Q: The target is a toxin-antitoxin system protein from Bacteria candidate phyla: MNKDFDNWNEDKKRLHDRVSIPFSNTREVWWCSLGINIGVEIDGKNENYERPVLILKVFNKEMLWVVPLTSKPKSNKFYFKILYGEGNESYVILSQSRILSAKRLIRKIDRLPEETFKKIIIKFKNQL

The starting antibody Fv, numbered sequentially along each chain, is: VH: DVQLQESGPSLVKPSQTLSLTCSVTGDSIRYYNYSWIRKFPGNRLEYMGFVSYEGDTNYNPSLKSRISITRDTSKNQYYLDLNSVTTEDTATYYCANGTGYYWGQGTLVTVSA VL: DIVLTQSPATLSVTPGNSVSLSCRASQSVEDWLHWYQQKSHESPRLLIKYASTLFSGIPSRFSGSGSGTDFTLSINSVETEDFGMYFCQQVYDSTYTFGGGTKLEIK

This is the structural model for those sequences.
Amino acid sequence: MNKDFDNWNEDKKRLHDRVSIPFSNTREVWWCSLGINIGVEIDGKNENYERPVLILKVFNKEMLWVVPLTSKPKSNKFYFKILYGEGNESYVILSQSRILSAKRLIRKIDRLPEETFKKIIIKFKNQL
Amino acid sequence: DVQLQESGPSLVKPSQTLSLTCSVTGDSIRYYNYSWIRKFPGNRLEYMGFVSYEGDTNYNPSLKSRISITRDTSKNQYYLDLNSVTTEDTATYYCANGTGYYWGQGTLVTVSA
Amino acid sequence: DIVLTQSPATLSVTPGNSVSLSCRASQSVEDWLHWYQQKSHESPRLLIKYASTLFSGIPSRFSGSGSGTDFTLSINSVETEDFGMYFCQQVYDSTYTFGGGTKLEIK
């Protein structure tokens, strides 16, 4: 299917000009304007080009290291199954981490338990 | 607070399709998974399946050939279609979010000739 | 398939006494087990999530314990409003299987 690059480009301009930056923390799951990306790089969906992400690290107020989530089941070393929020079955996509601006954050859903997060970090490190 | 309400027929004939609607208020369904769960006579609960926050579905394998769960985010509703019903499908049908954090009131559907 | 076996099937108790309900899984589900209550003519409600975490709004006389294959729901000082059905549910795999239930009834 064709990707909606042009409309995403208009939203990207609006996000860039956003003044308010939400406060966020490690282990939080947020819906995020992930946008439209290239080839196999995972995209956001809907009119906001949105997808949930897990925050791995906050470098400063604005700069976030994230991994995206998908609800499509996968069972290989690049994915880690979680339940978050009120029973959202999801899979952390360990192979698609990226740095994002907090200007992309839309809505906080949950903060993962520390024990679950530690398991994710172990798996993430093992990708190297 | 999220609230869920089932609607649809209370009587369906064998071999027909059972179709139910869940109306959700208090939050947008685009951010969460939503499920159908049924309770048979004799107090047995069966998780039927869910539609995800991406619109993808996961179905109980015992129902996979007969079940369809869909959603309409503009109406904030999601739906159950269960094909080729028999009297064994007589149950109270519940909509719920996720794995069962909040439940609708339930609707009794009787399958009978 | 993960099978959850609840016991006893029926438990008669005098209000004020304490009870424990058992749920046994056919394979380890870690702590990915929820407990529900369903009173007559009501919808199920979540009591305990992830084996031991009390859900919002649930009285503290309810508690859960266990991990792996053996789980317990405890009710301290049963009240008259506690009578009804109790179900466990595994959320470890996507079948989200329920146990057969325990009926808690007045003695």

A: Every structure and outcome here comes from prediction, not measurement.

Q: What do VH R30N and N97G do?

A: Predicted affinity decreases sharply. In CDR-H1, R30 forms salt bridges with target E47 and E50, which neutral asparagine cannot replace. In CDR-H3, glycine loses N97's hydrogen bond to target E86. Either loss could matter.

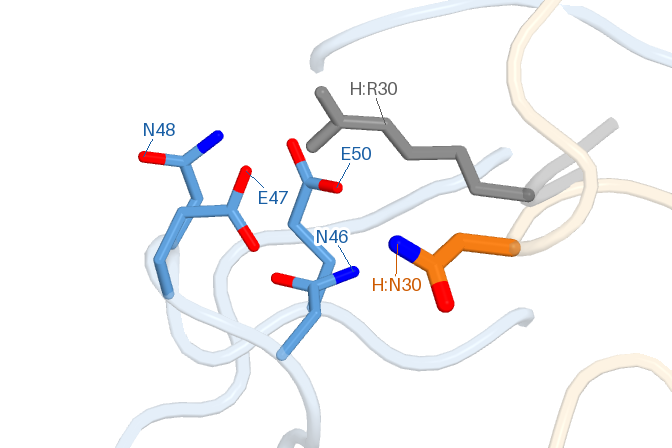
VH R30N near target E47 and E50, with old side chains gray, new ones orange and target residues blue. Throughout, dashed lines are the polar contacts of just the one model drawn; the text goes by what most predictions agree on, which may be fewer bonds.

Q: What about VH D27Y with VL Y50F?

A: The pair is predicted to be harmless. VH position 27 trades a salt bridge with target R107 for packing and a hydrogen bond with E86. In CDR-L2, F50 packs against target L83, which tyrosine only grazes. The template, the best design so far, stays unchanged.

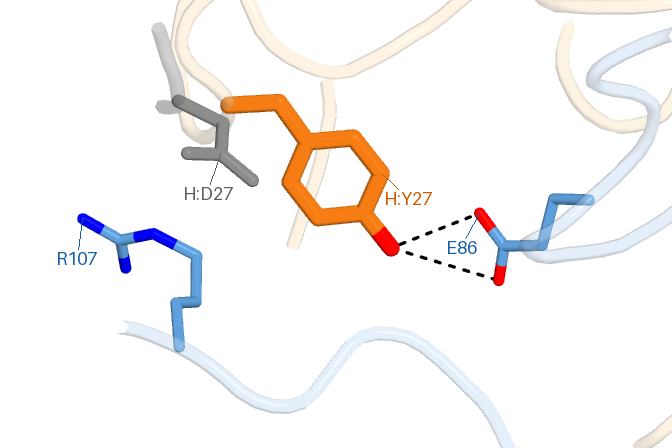
VH D27Y with target E86 and R107.

Q: And VH N33D with VL W32F?

A: Predicted affinity hardly moves. VH D33 keeps asparagine's contacts with target N88 and adds a hydrogen bond to E89's backbone. In CDR-L1, the smaller ring loses tryptophan's packing against target I82 and L83. The effects may be small or may cancel.

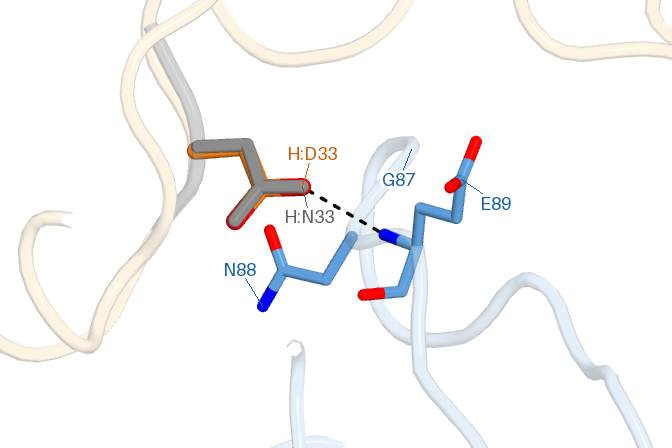
VH N33D with target G87, N88 and E89.

Q: How do VH F50L and VL Y92S fare?

A: The calculation disfavors them. In CDR-H2, leucine loses phenylalanine's packing against target E89, and VL S94's hydrogen bond to E89 also disappears. In CDR-L3, S92 retains the backbone hydrogen bond to target K81, which needs no particular side chain.

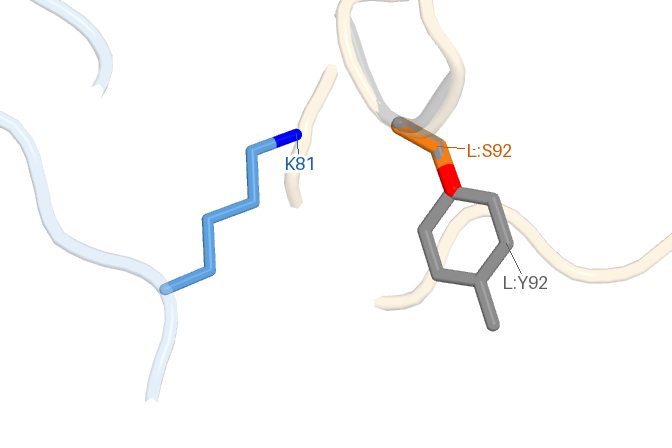
VL Y92S near target K81, with the old binder laid onto the new pose.

Q: What follows from VH Y53N and E54D?

A: These CDR-H2 replacements are expected to reduce affinity. Y53 packs against target W31, P52, S71, Y84, N88 and S90; the smaller asparagine only touches W31 and hydrogen-bonds to Y84. Shortening E54 keeps links to target K45 and S71 but loses R51 and T70.

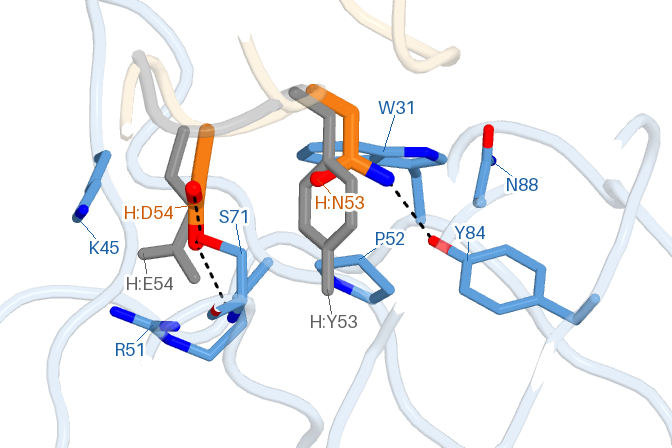
VH Y53N and E54D with target W31, K45, R51 and Y84.

Q: Next, VH N33H and T99L?

A: They are predicted to destabilize the complex. H33 keeps the contacts with target N88 and reaches E89, but VH F50 and VL S94 lose theirs with E89, perhaps through crowding. In CDR-H3, leucine, like threonine, only brushes the target.

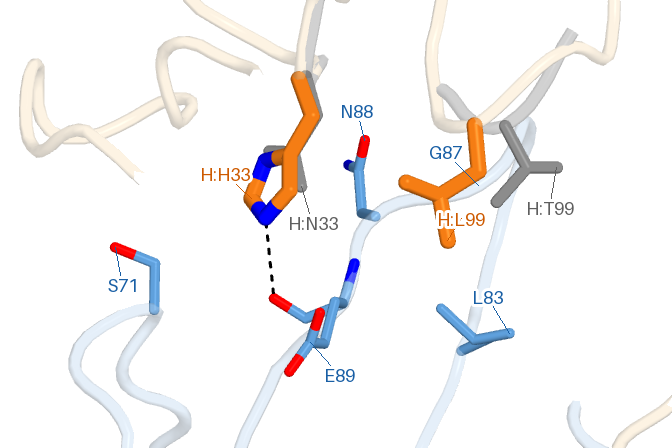
VH N33H and T99L with target L83, G87, N88 and E89.

Q: What if VH E54D accompanies VH F50Y?

A: Predicted affinity decreases. Y50 largely loses the packing against target E89. D54 now keeps the salt bridge with target R51 but loses the one with K45. Both aspartate designs suggest that bridging the two together takes glutamate's length.

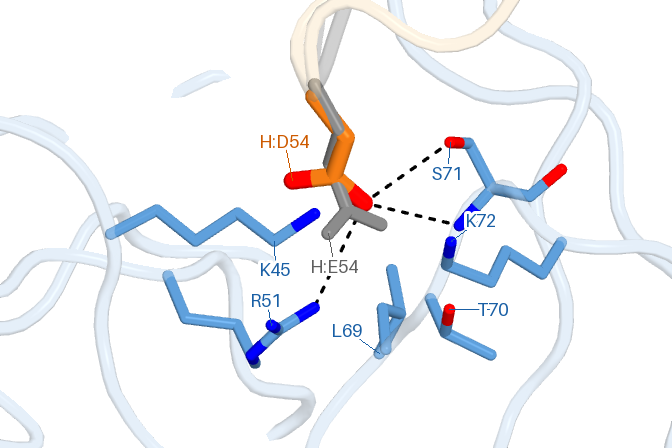
VH E54D with target K45, R51, T70 and S71.

Q: How about VH Y53K and N58F?

A: The calculation strongly disfavors them and yields no reliable pose, so the new contacts are unknown. Flexible, charged lysine plausibly fits poorly in Y53's site beside target W31 and P52. However, a bulky ring replacing N58, which skims target E89, could also contribute.

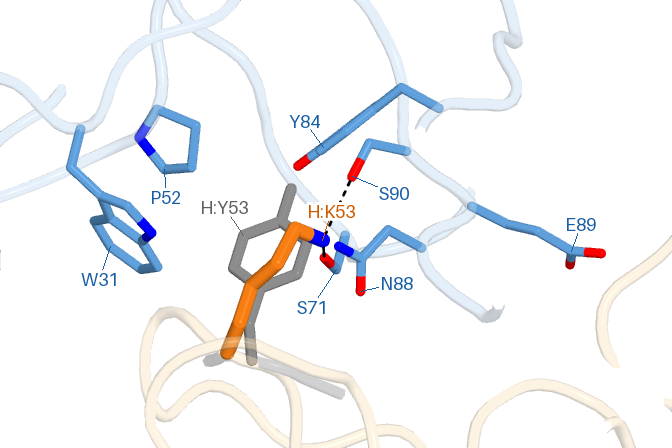
VH Y53K with target W31, P52, Y84 and S90.

Q: And VL E30D with VL Y50F?

A: This pair is predicted to be helpful and becomes the template. In CDR-L1, D30 loses a marginal contact with target K119. F50 again packs against hydrophobic target L83, while VH Y101 gains contact with G87 and VL W32 with K81. Those gains also appear in the earlier, neutral Y50F design, so they do not fully explain the outcome.

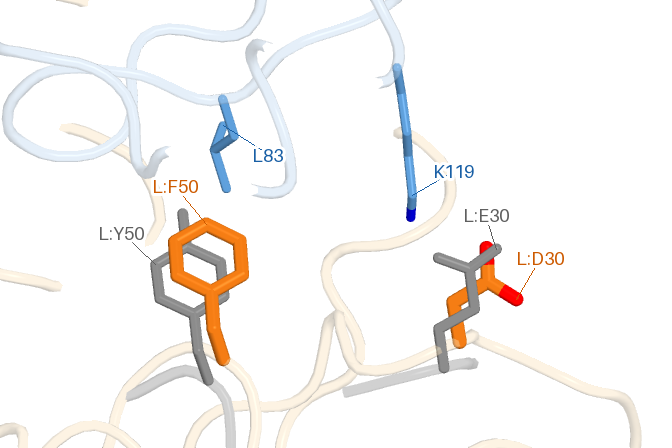
VL Y50F and E30D with target L83 and K119.

Q: What happens with VH S52I and Y101T?

A: They are expected to reduce affinity greatly, and the pose is too uncertain to read. Isoleucine cannot make S52's hydrogen bond to target S71, and threonine lacks the ring that CDR-H3's Y101 lays against target E86 and G87. Either might be responsible.

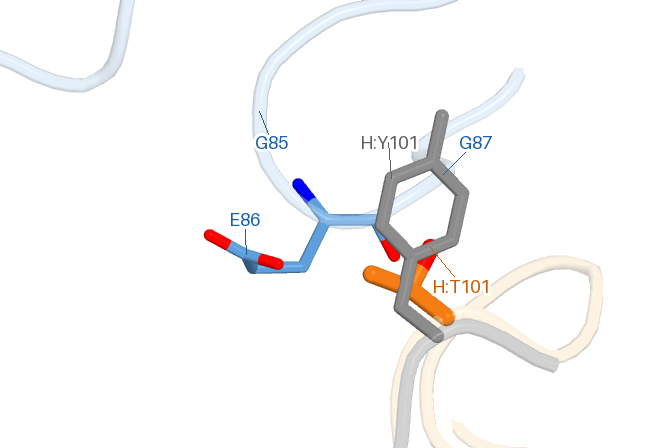
VH Y101T with target G85, E86 and G87.

Q: What about VH D56S and Y101K?

A: They are predicted to be harmful. In CDR-H2, serine keeps the hydrogen bond to target S71 but loses the salt bridge and packing with K72. K101 gives up target G87, and although it and VL K49 form new salt bridges with E86, these apparently do not compensate.

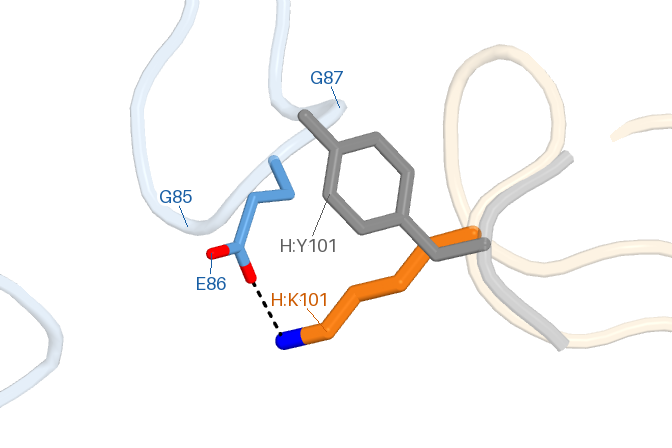
VH Y101K with target G85, E86 and G87.

Q: Then VH Y31D and T99S?

A: Predicted affinity is about unchanged, and the template stays. D31 still touches target W31 and replaces tyrosine's packing against R107 with a salt bridge, while VH D27 loses its own bridge to R107. Serine gives up T99's packing against target L83. Gains and losses seem to balance.

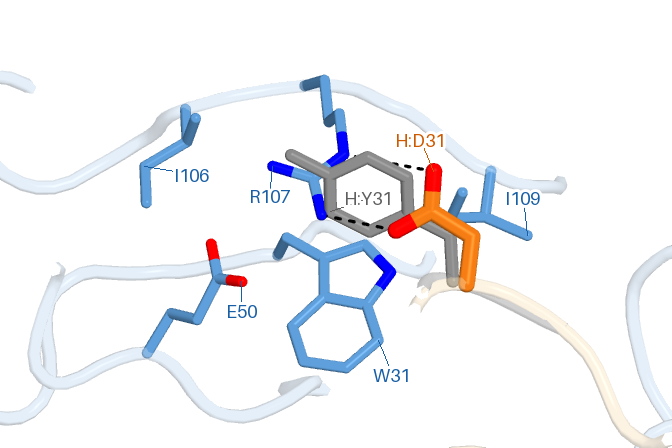
VH Y31D with target W31, R107 and I109.

Q: How do VH Y32K and N97H compare?

A: They are predicted to destabilize the complex greatly. K32 touches target N88 but loses tyrosine's contacts with R107 and I109; its charge may be unwelcome near the arginine. VH D27 and R30 also lose bridges to target R107 and E50. H97 still hydrogen-bonds to target E86, through that residue's backbone.

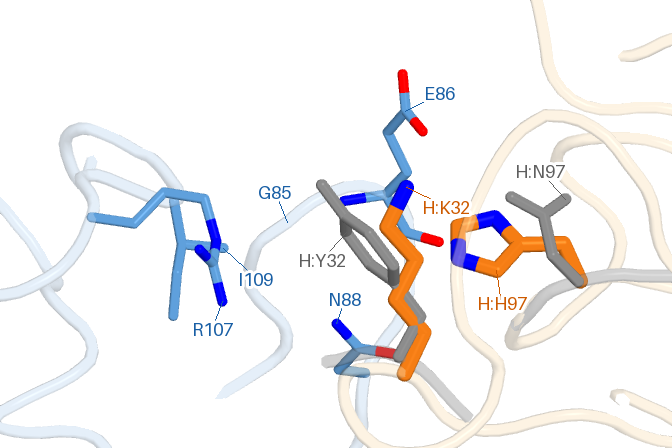
VH Y32K and N97H with target E86, N88, R107 and I109.

Q: And VH N58S with Y101L?

A: Predicted affinity decreases. Neither residue at VH position 58 makes a steady contact. Leucine keeps Y101's packing against target E86 but loses G87, suggesting that a flat ring covers this loop better.

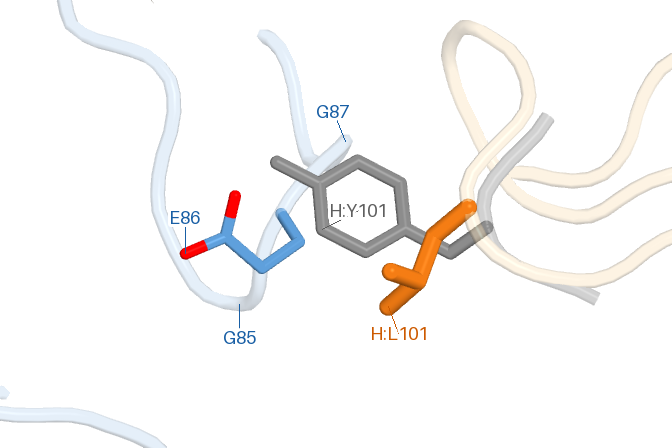
VH Y101L with target G85, E86 and G87.

Q: What do VH G100A and VL T95D do?

A: The calculation favors them, and both enter the template. Neither position, in CDR-H3 and CDR-L3 respectively, steadily touches the target before or after. Neighboring VH T99, however, gains packing and a backbone hydrogen bond with target G87. Alanine may restrain the loop, though its effect is not isolated.

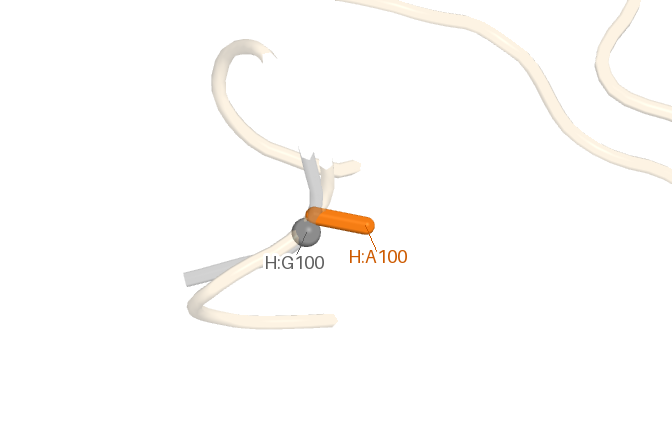
VH G100A, with no target residue close enough to draw.

Q: What about VL D93W and Y96R?

A: These CDR-L3 replacements are predicted to be harmful. W93 makes no steady contact, where aspartate grazes target K81. R96 turns a hydrogen bond with target E89 into a salt bridge, but VH Y53 loses some contact with target S71 and S90, perhaps reflecting a shifted fit.

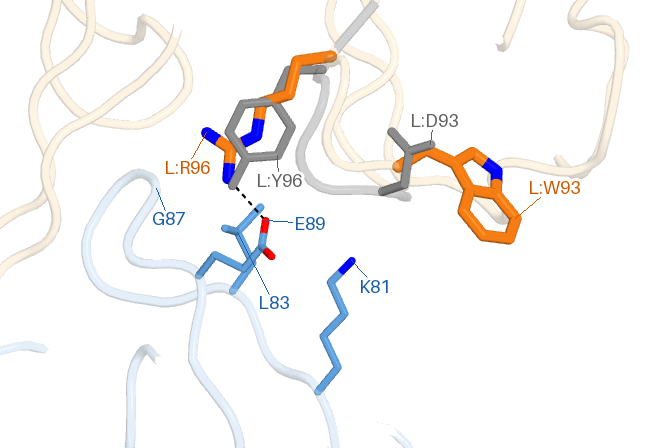
VL Y96R and D93W with target K81 and E89.

Q: And VH T99V with VL F55Y?

A: They are expected to enhance affinity and join the template. In CDR-L2, phenylalanine scarcely reaches target E86, whereas Y55 hydrogen-bonds to it, presumably through the added hydroxyl. Valine, branched like threonine, keeps the contacts with target G87 but loses L83. VH Y31 and Y32 also gain contacts with target Y84.

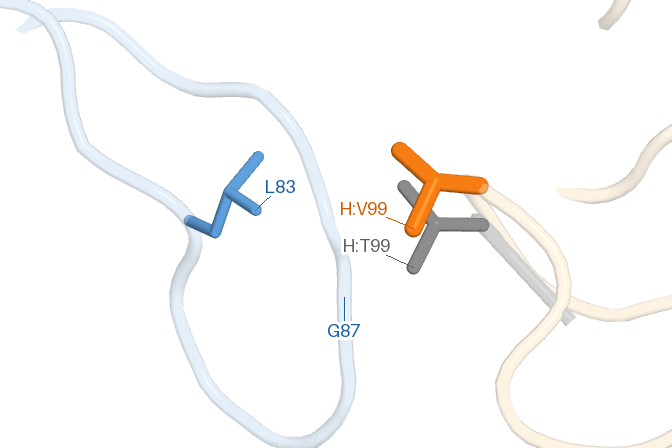
VH T99V with target L83 and G87.

Q: Which design is best overall?

A: This last one, which the calculation favors by a wide margin over the start, with a confidently modelled interface. It carries VH T99V and G100A, and VL E30D, Y50F, F55Y and T95D: VH: DVQLQESGPSLVKPSQTLSLTCSVTGDSIRYYNYSWIRKFPGNRLEYMGFVSYEGDTNYNPSLKSRISITRDTSKNQYYLDLNSVTTEDTATYYCANGVAYYWGQGTLVTVSA VL: DIVLTQSPATLSVTPGNSVSLSCRASQSVDDWLHWYQQKSHESPRLLIKFASTLYSGIPSRFSGSGSGTDFTLSINSVETEDFGMYFCQQVYDSDYTFGGGTKLEIK

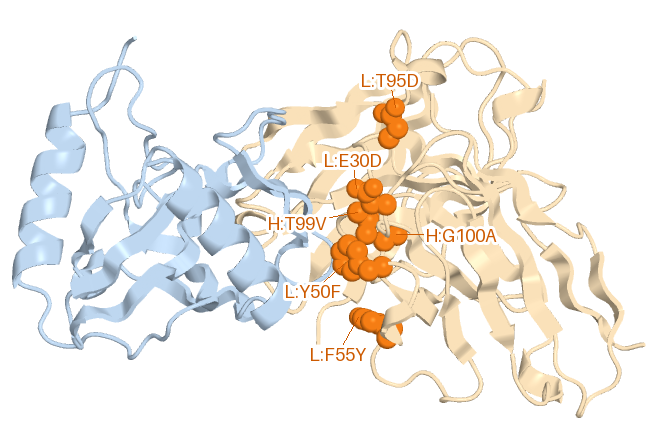
The final complex, with the target pale blue, the binder pale orange and changed side chains as orange spheres.

Q: What does this target want from a binder?

A: The predictions favor an aromatic VH Y53 against target W31, P52 and Y84, with small, polar VH S52 beside target S71. Around them sit complementary charges: VH R30 for target E47 and E50, the long VH E54 for K45 and R51, and VH D56 for K72. VH Y32 covers target I109.

Along target K81 to E89, they favor rings and neutral hydrogen-bond donors: VL F50 on L83, VH Y101 over E86 and G87, VH N97 and VL Y55 at E86, and VL S94 and Y96 at E89. VH V99 meets G87 through its backbone, next to A100.

They disfavor designs that shorten VH E54, remove the charge at VH R30 or D56, or replace VH Y32, F50, Y53 or Y101. Designs adding positive residues against target E86 or E89 also fall behind despite new salt bridges. Because replacements come in pairs, each single-position preference remains an inference.